# Designing a nanobody against a Bdellovibrionota DUF493 domain-containing protein

Target sequence: MDNQQVQQFIDLLEQTYQWPDYYEFKFIIKIDDKFLVLDKLEGFLVTEIPSKQGNYIAVHARKLIKNTQEVVDVYQTMSTIKGIISL

Starting nanobody, numbered sequentially: QVQLQESGGGLVQAGGSLRLSCAASGNISSFDAMGWYRQAPGKERELVASITRAGLTNYADSVKGRFTISRDNAKNTVYLQMNSLKPEDTAVYYCAALDVSYDSDENTFDDLSYYWGQGTQVTVSS

Structure prediction before any mutation:
């Protein structure tokens, strides 16, 4: 994301949440690659939901977030993972 | 059921701008992501831009800096602002919505399901 996209996302988060508050991240990845996501989620409450056919896993991660930059940092970190879908 | 209707396509000179709109039937917040794909003659359909329920955006490299996706939840509408258009942008543009359907009884989800609009033609002349 460029700086203008990040700022627009920051503005949306500030309109939607009053920090600190819980935020839930949702990611989808091929099940063989699930640890690429899970290894970056220390300190989160994580729920794993496999796809019916067993090819994918949905990873829902909740954490008490202190400020908007924490949310942005998580999405930016996850964006480095090949094949990830961030929702 | 779910219906997506695109508008705003047309003929435009290179360097010009167009704004595409996609109105979704039903209530707005049911989709995990919405976006725009395009298909030029003889080519495969490709992602142009997407926006998630959380507001996270993604763009194809070929359109970065020129196209902007946005969402108006009150109007149940997603927009694609296309600036600095090039002949290579000529294609049918399709609105798409992604719904991840969870089954709480089995604690699973169905594979990814996309809904598609009918498409709107964008033609950029040199």
């Amino acid at each position: 994301m460029d700086n203008q996209q990040v700022q627009q996302f920051i503005d949306l988060l500030e309109q939607t949440y009053q920090w600190p508050d819980y935020y839930e991240f949702k990611f989808i990845i091929k099940i063989d690659d699930k640890f690429l996501v899970l290894d970056k989620l220390e300190g989160f409450l994580v729920t794993e939901i496999p796809s019916k056919q067993g090819n994918y896993i949905a990873v829902h991660a909740r954490k008490l977030i202190k400020n908007t930059q924490e949310v942005v940092d998580v999405y930016q970190t996850m964006s480095t993972i090949k094949g990830i879908i961030s929702l | 059921q779910v219906q997506l209707q695109e508008s705003g396509g047309g003929l435009v000179q290179a360097g010009g701008s167009l704004r595409l709109s996609c109105a979704a039937s039903g209530n707005i917040s049911s989709f995990d992501a919405m976006g725009w794909y395009r298909q030029a003659p003889g080519k495969e359909r490709e992602l142009v831009a997407s926006i998630t329920r959380a507001g996270l955006t993604n763009y194809a490299d070929s359109v970065k800096g020129r196209f902007t996706i946005s969402r108006d939840n009150a109007k149940n509408t997603v927009y694609l602002q296309m600036n600095s258009l090039k002949p290579e942008d000529t294609a049918v543009y399709y609105c798409a919505a992604l719904d991840v359907s969870y089954d709480s009884d089995e604690n699973t989800f169905d594979d990814l399901s996309y809904y598609w609009g009918q498409g709107t033609q964008v033609t950029v002349s040199s």

Structures and outcomes alike are computed rather than measured, with binding judged by how a prediction model scores each variant's interface.

## The CDR loops and their footprint

Round 1. Nanobody L56 rests against target M1 and Y75, T108 against P50 and K52, and D111 grazes S51 and Q53. How does L56V + T108F + D111T compare with the start?

Result: It is far inferior by the score. No reliable pose emerges, so contacts cannot explain the drop.

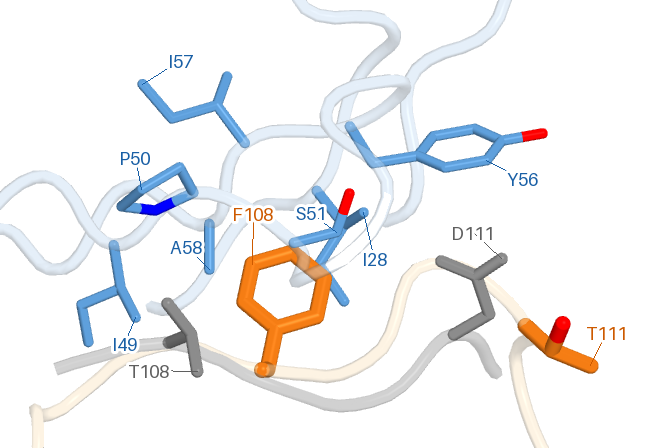
T108F and D111T, overlaid on the earlier pose near target I49, P50 and S51, with old side chains gray, new ones orange and target residues blue. These views use one predicted model apiece and draw its polar contacts as dashes; the text counts only contacts that most of the models share.

Round 2. Nanobody G55 brushes target F9 and L12, L56 meets M1 and Y75, and V100 meets I28. What does G55D + L56D + V100I do?

Result: The variant is inferior by the score. I100 adds target L87, but D56 abandons target M1 and Y75. Two carboxylates may be ill suited to this largely nonpolar patch.

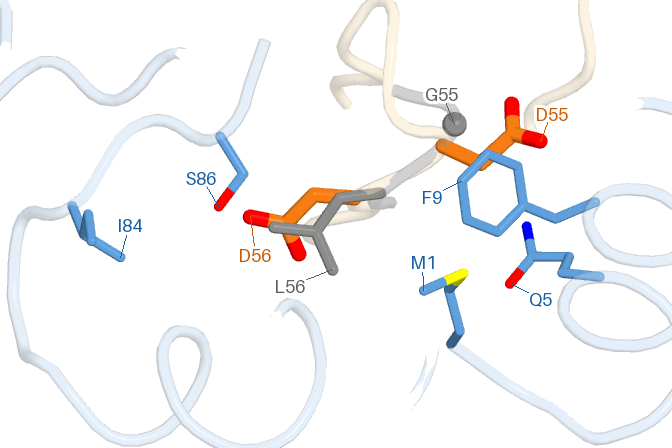
L56D and G55D near target M1, F9 and S86, with the old binder overlaid on the new pose.

Round 3. What about G55F alone, replacing the glycine beside target F9 and L12?

Result: This too is inferior by the score, although F55 settles against target L12. The loop may need glycine's backbone flexibility.

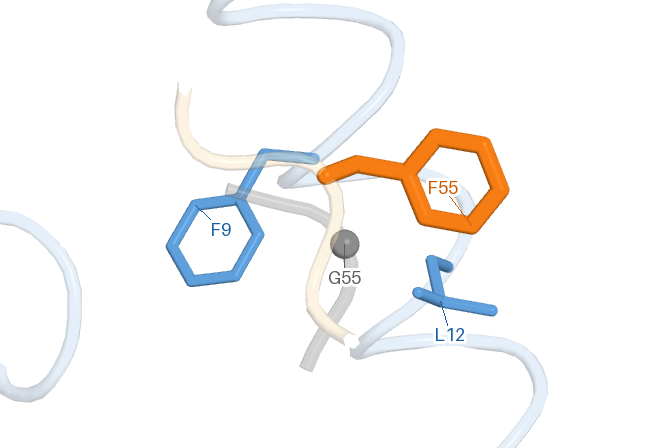
G55F beside target F9 and L12.

Round 4. Nanobody D32 contacts target L87, while T108 and D111 lie along target P50 to Q53. How does D32T + T108I + D111R fare?

Result: By the score it is far inferior, with no dependable pose to interpret. Like round 1, it alters nanobody 108 and 111, which casts suspicion on them without isolating either.

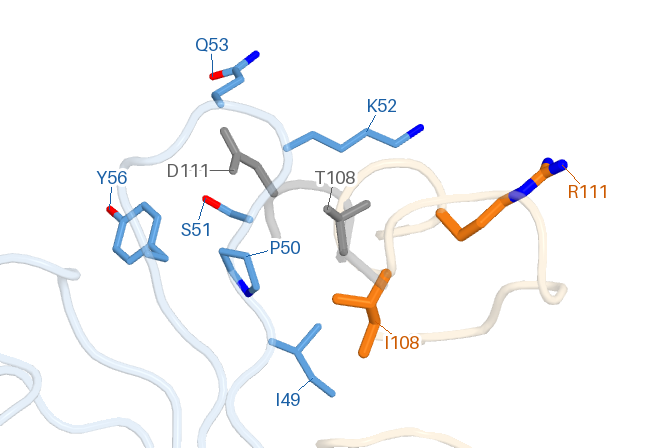
T108I and D111R, overlaid on the earlier pose near target P50, K52 and Q53.

## CDR2 and the target's helices

Round 5. Nanobody Y59 leans on Q5 in a target helix. What follows from Y59R?

Result: It is superior by the score and becomes the current lead. R59 keeps target Q5, forms a salt bridge with D2 and hydrogen-bonds to Q4. Its long, positive side chain probably suits this polar end of the target.

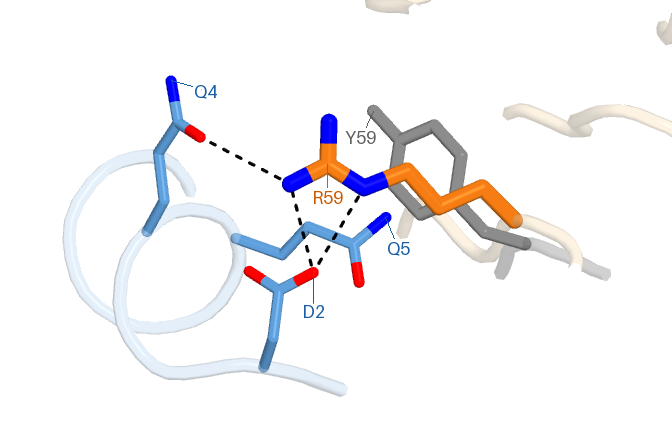
Y59R with target D2, Q4 and Q5.

Round 6. Nanobody T52 contacts target L87, A54 skims the patch around F9 and Y75, and Y102 lies against I49 and H60, hydrogen-bonding to the latter. How does T52N + A54I + Y102W compare?

Result: Superior by the score, the trio is carried forward. N52 hydrogen-bonds to the target's S86 backbone, I54 reaches target F9, and W102 rests on target A58. These gains may together outweigh R59's loss of its round 5 interactions.

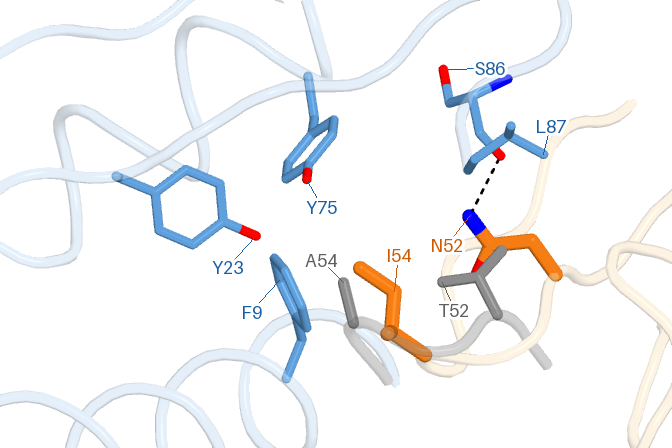
A54I and T52N near target F9, Y75, S86 and L87.

Round 7. Nanobody L56 now touches target M1, F9 and Y75, while N58 only grazes S79, and R59 skims M1 and D2. What does L56V + N58I + R59Y bring?

Result: The combination is superior by the score and becomes the current lead. V56 retains target F9 and Y75, I58 meets target I84, and the restored Y59 hydrogen-bonds to target Q5. Added hydrophobic packing may help, though no substitution is tested alone.

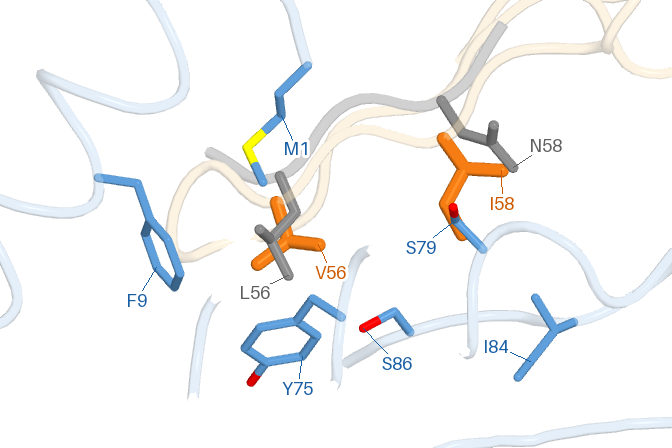
L56V and N58I near target F9, Y75, S79 and I84.

## CDR3 and the target's strands

Round 8. Nanobody F109 nestles among target I28, I49, P50, S51, Y56, I57 and A58, pairing backbones with K52. What is the effect of F109I?

Result: It is inferior by the score. I109 pairs with the target backbone at P50 and K52 but packs only against I28, S51 and A58. Isoleucine apparently cannot cover the surface that the ring spans.

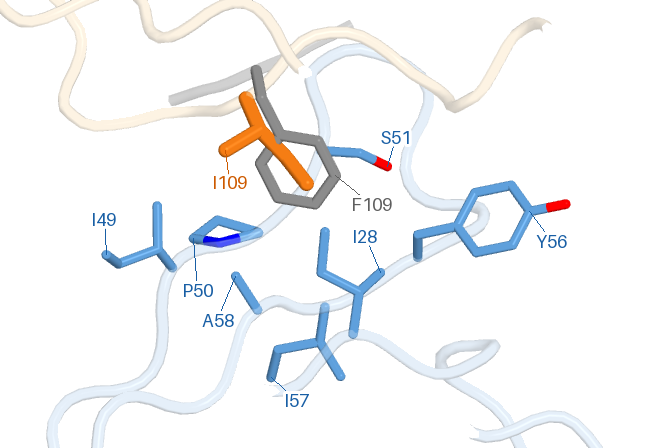
F109I among target I28, I49, S51, Y56 and A58.

Round 9. How does F109T fare in that same site?

Result: Threonine is far inferior by the score. Backbone bonds to target P50 and K52 form, but the side-chain packing disappears, suggesting that this position needs nonpolar bulk as well as backbone pairing.

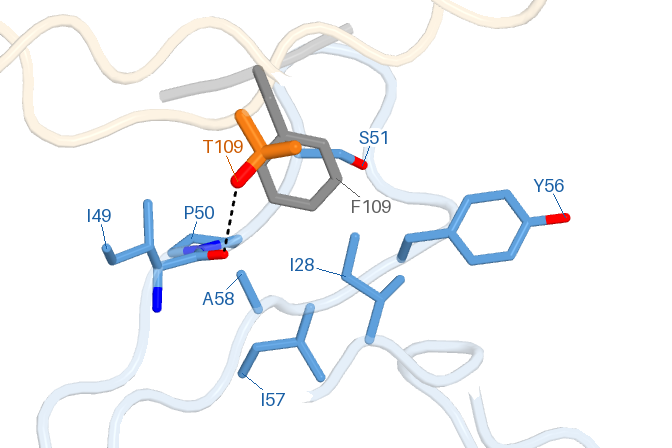
F109T among target I28, P50, Y56 and A58.

Round 10. Nanobody D32 touches target L87, N107 brushes I49, and F109 spans the strands. What happens with D32Y + N107V + F109L?

Result: The design is far inferior by the score and cannot be placed with confidence. Losing the F109 ring is a plausible contributor, given rounds 8 and 9.

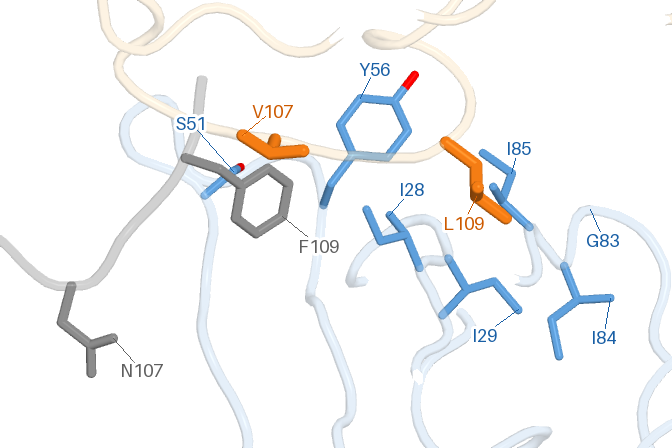
F109L and N107V, overlaid on the earlier pose with target I28, S51, Y56 and I85.

Round 11. With nanobody I54 on target F9, F109 across the strands and D110 skimming target S51 to Q53, how does I54A + F109Y + D110E perform?

Result: It proves far inferior by the score, even though Y109 hydrogen-bonds to target H60 and E110 forms a salt bridge with target K52. A54 loses target F9, and Y109 loses target I28 and Y56, among others. The new polar links seemingly cannot repay the lost packing.

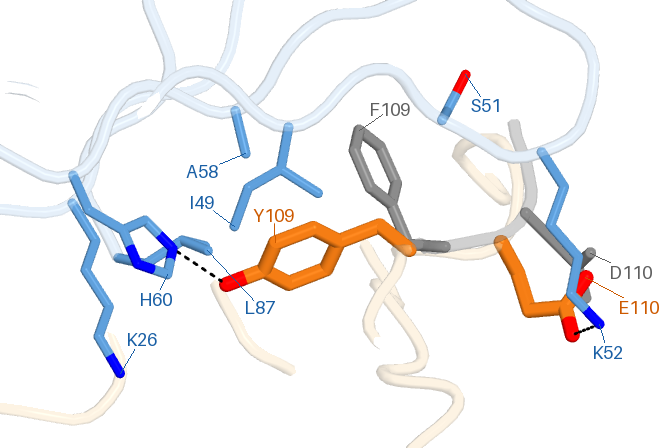
F109Y and D110E near target I49, K52, A58 and H60.

## CDR2 and CDR3 around target F9, K52 and I85

Round 12. Nanobody I54 contacts target F9, Y59 hydrogen-bonds to Q5, and W102 sits on A58. What comes of I54V + Y59W + W102F?

Result: The score rates it far inferior. V54 keeps target F9 and F102 touches target I49, A58 and L87, but W59 lacks the bond to target Q5. That loss may matter, though the contacts hardly explain so large a drop.

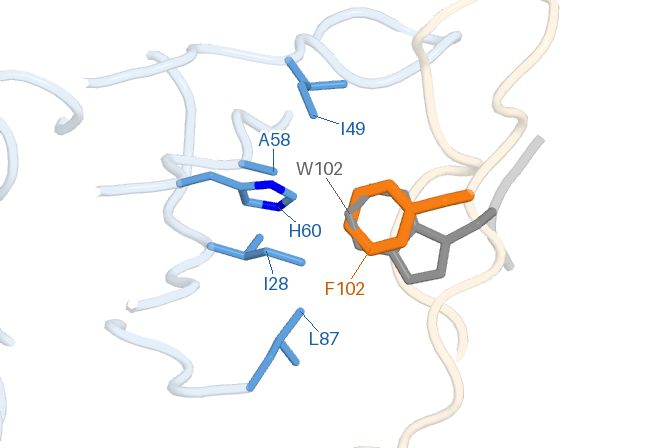
W102F near target I49, A58 and L87.

Round 13. Nanobody I54, I58 and L98 lie against target F9, I84 and I85, respectively. How does I54P + I58V + L98P compare?

Result: It is far inferior by the score. P54 touches target F9 and Y75, and P98 retains target I85, but V58 loses target I84. The shorter side chain or proline's backbone constraints could be responsible.

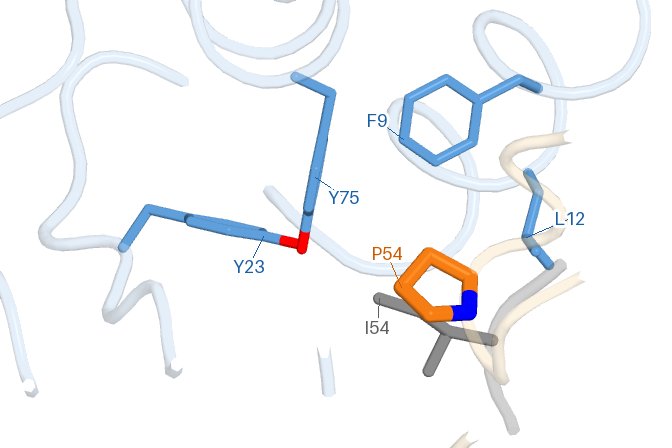
I54P beside target F9, L12, Y23 and Y75.

Round 14. Nanobody M34 and S104 make no lasting target contact, while T108 hydrogen-bonds to the backbone of target P50 and K52. What does M34L + S104Y + T108S do?

Result: The variant is about level by the score and is not kept. L34 and Y104 stay clear of the target, and S108 preserves both bonds, suggesting that the hydroxyl is what counts there.

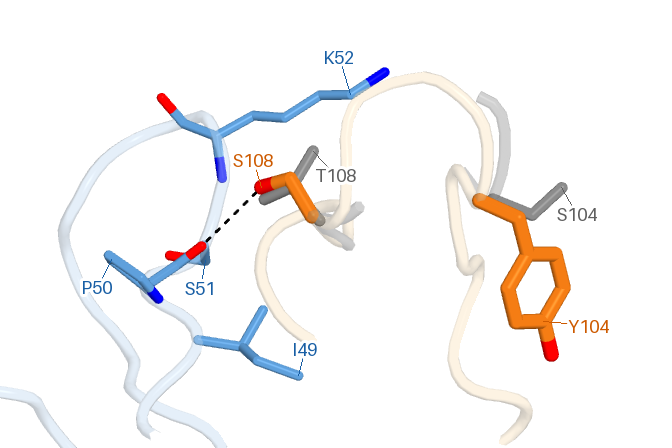
T108S and S104Y with target I49, P50, S51 and K52.

Round 15. Nanobody I58 meets target I84, D103 forms a salt bridge with K52, and D110 grazes S51 to Q53. What about I58W + D103Y + D110L?

Result: By the score, this is far inferior. W58 adds contacts around target S79 to K82, and Y103 trades the salt bridge for a hydrogen bond. L110 takes up target I28, S51 and A58, normally partners of nanobody F109, while T108 loses its backbone bonds. CDR3 may have slipped out of register.

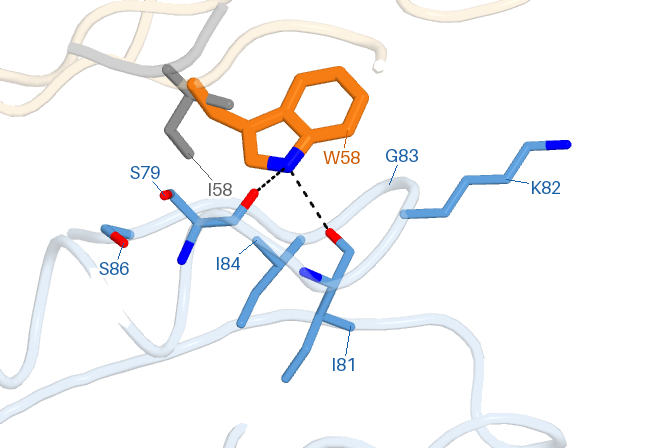
I58W near target S79, I81, K82 and I84.

Round 16. Nanobody L98 rests on target I85. What is the effect of L98I?

Result: The isomer is far inferior by the score. I98 scarcely reaches target I85, T108 loses its bond to target K52, and F109 loses target I49 and P50. Branching nearer the backbone may disturb the wider loop.

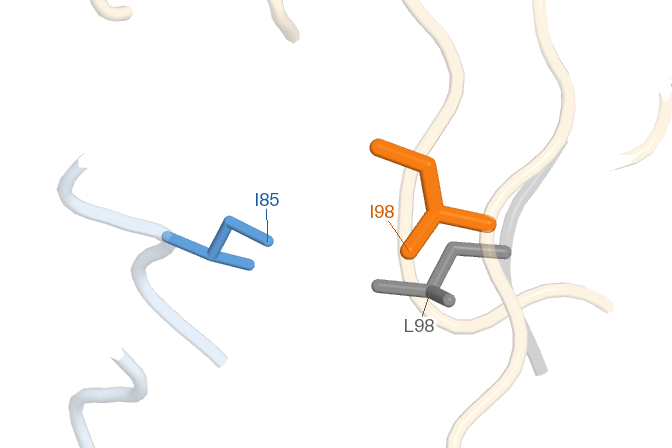
L98I beside target I85.

Round 17. Nanobody I54 contacts target F9, N107 brushes I49, and L112 lies against I28 and Y56. How does I54D + N107E + L112N fare?

Result: It is comparable by the score, and the current lead stays. D54 meets target L12, E107 remains peripheral, and N112 leaves the interface. New packing of nanobody L47 against target G83 and I85 may compensate.

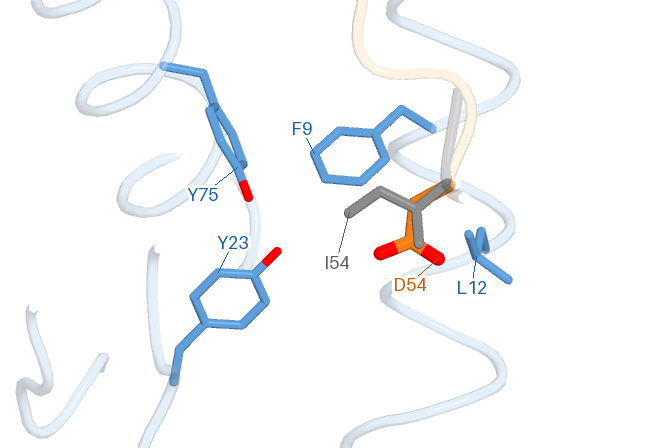
I54D beside target F9, L12, Y23 and Y75.

## The interface as a whole

The best design comes from round 7 and carries T52N + A54I + L56V + N58I + Y102W. It is far superior to the start by the score, and its interface is confidently predicted.

Final sequence: QVQLQESGGGLVQAGGSLRLSCAASGNISSFDAMGWYRQAPGKERELVASINRIGVTIYADSVKGRFTISRDNAKNTVYLQMNSLKPEDTAVYYCAALDVSWDSDENTFDDLSYYWGQGTQVTVSS

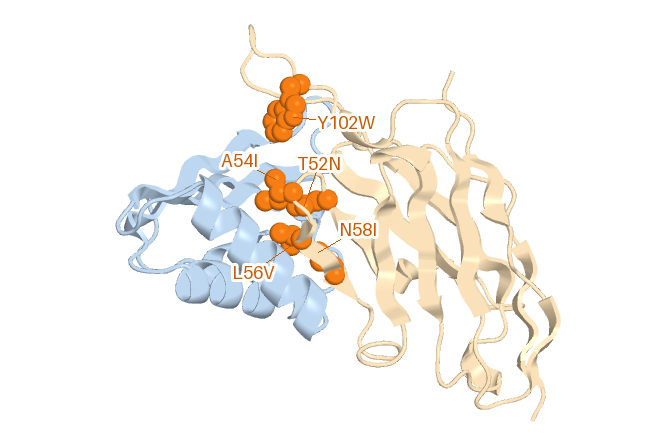
The final complex, with the target pale blue, the nanobody pale orange and side chains that differ from the start as orange spheres.

In CDR3, the predictions favor phenylalanine at 109 across the target's strands and leucine at 98 against target I85, both supported by single substitutions. Grouped substitutions suggest a small hydroxyl side chain at 108 for the target's P50 and K52 backbone, and an acid at 103 facing target K52.

In CDR2, they favor glycine at 55 and, less certainly, a hydrogen-bonding residue at 52 for target S86, moderate hydrophobic side chains at 56 and 58 for target F9, Y75 and I84, and a residue at 59 that engages target Q5. Nanobody positions 54 and 112 appear more tolerant.

The predictions argue against shrinking 109, beta-branching at 98 and, tentatively, loop prolines, paired acids at 55 and 56, or nonpolar bulk at 108. Extra contacts are unlikely to improve predicted binding if they disturb CDR3's fit along the target's strands.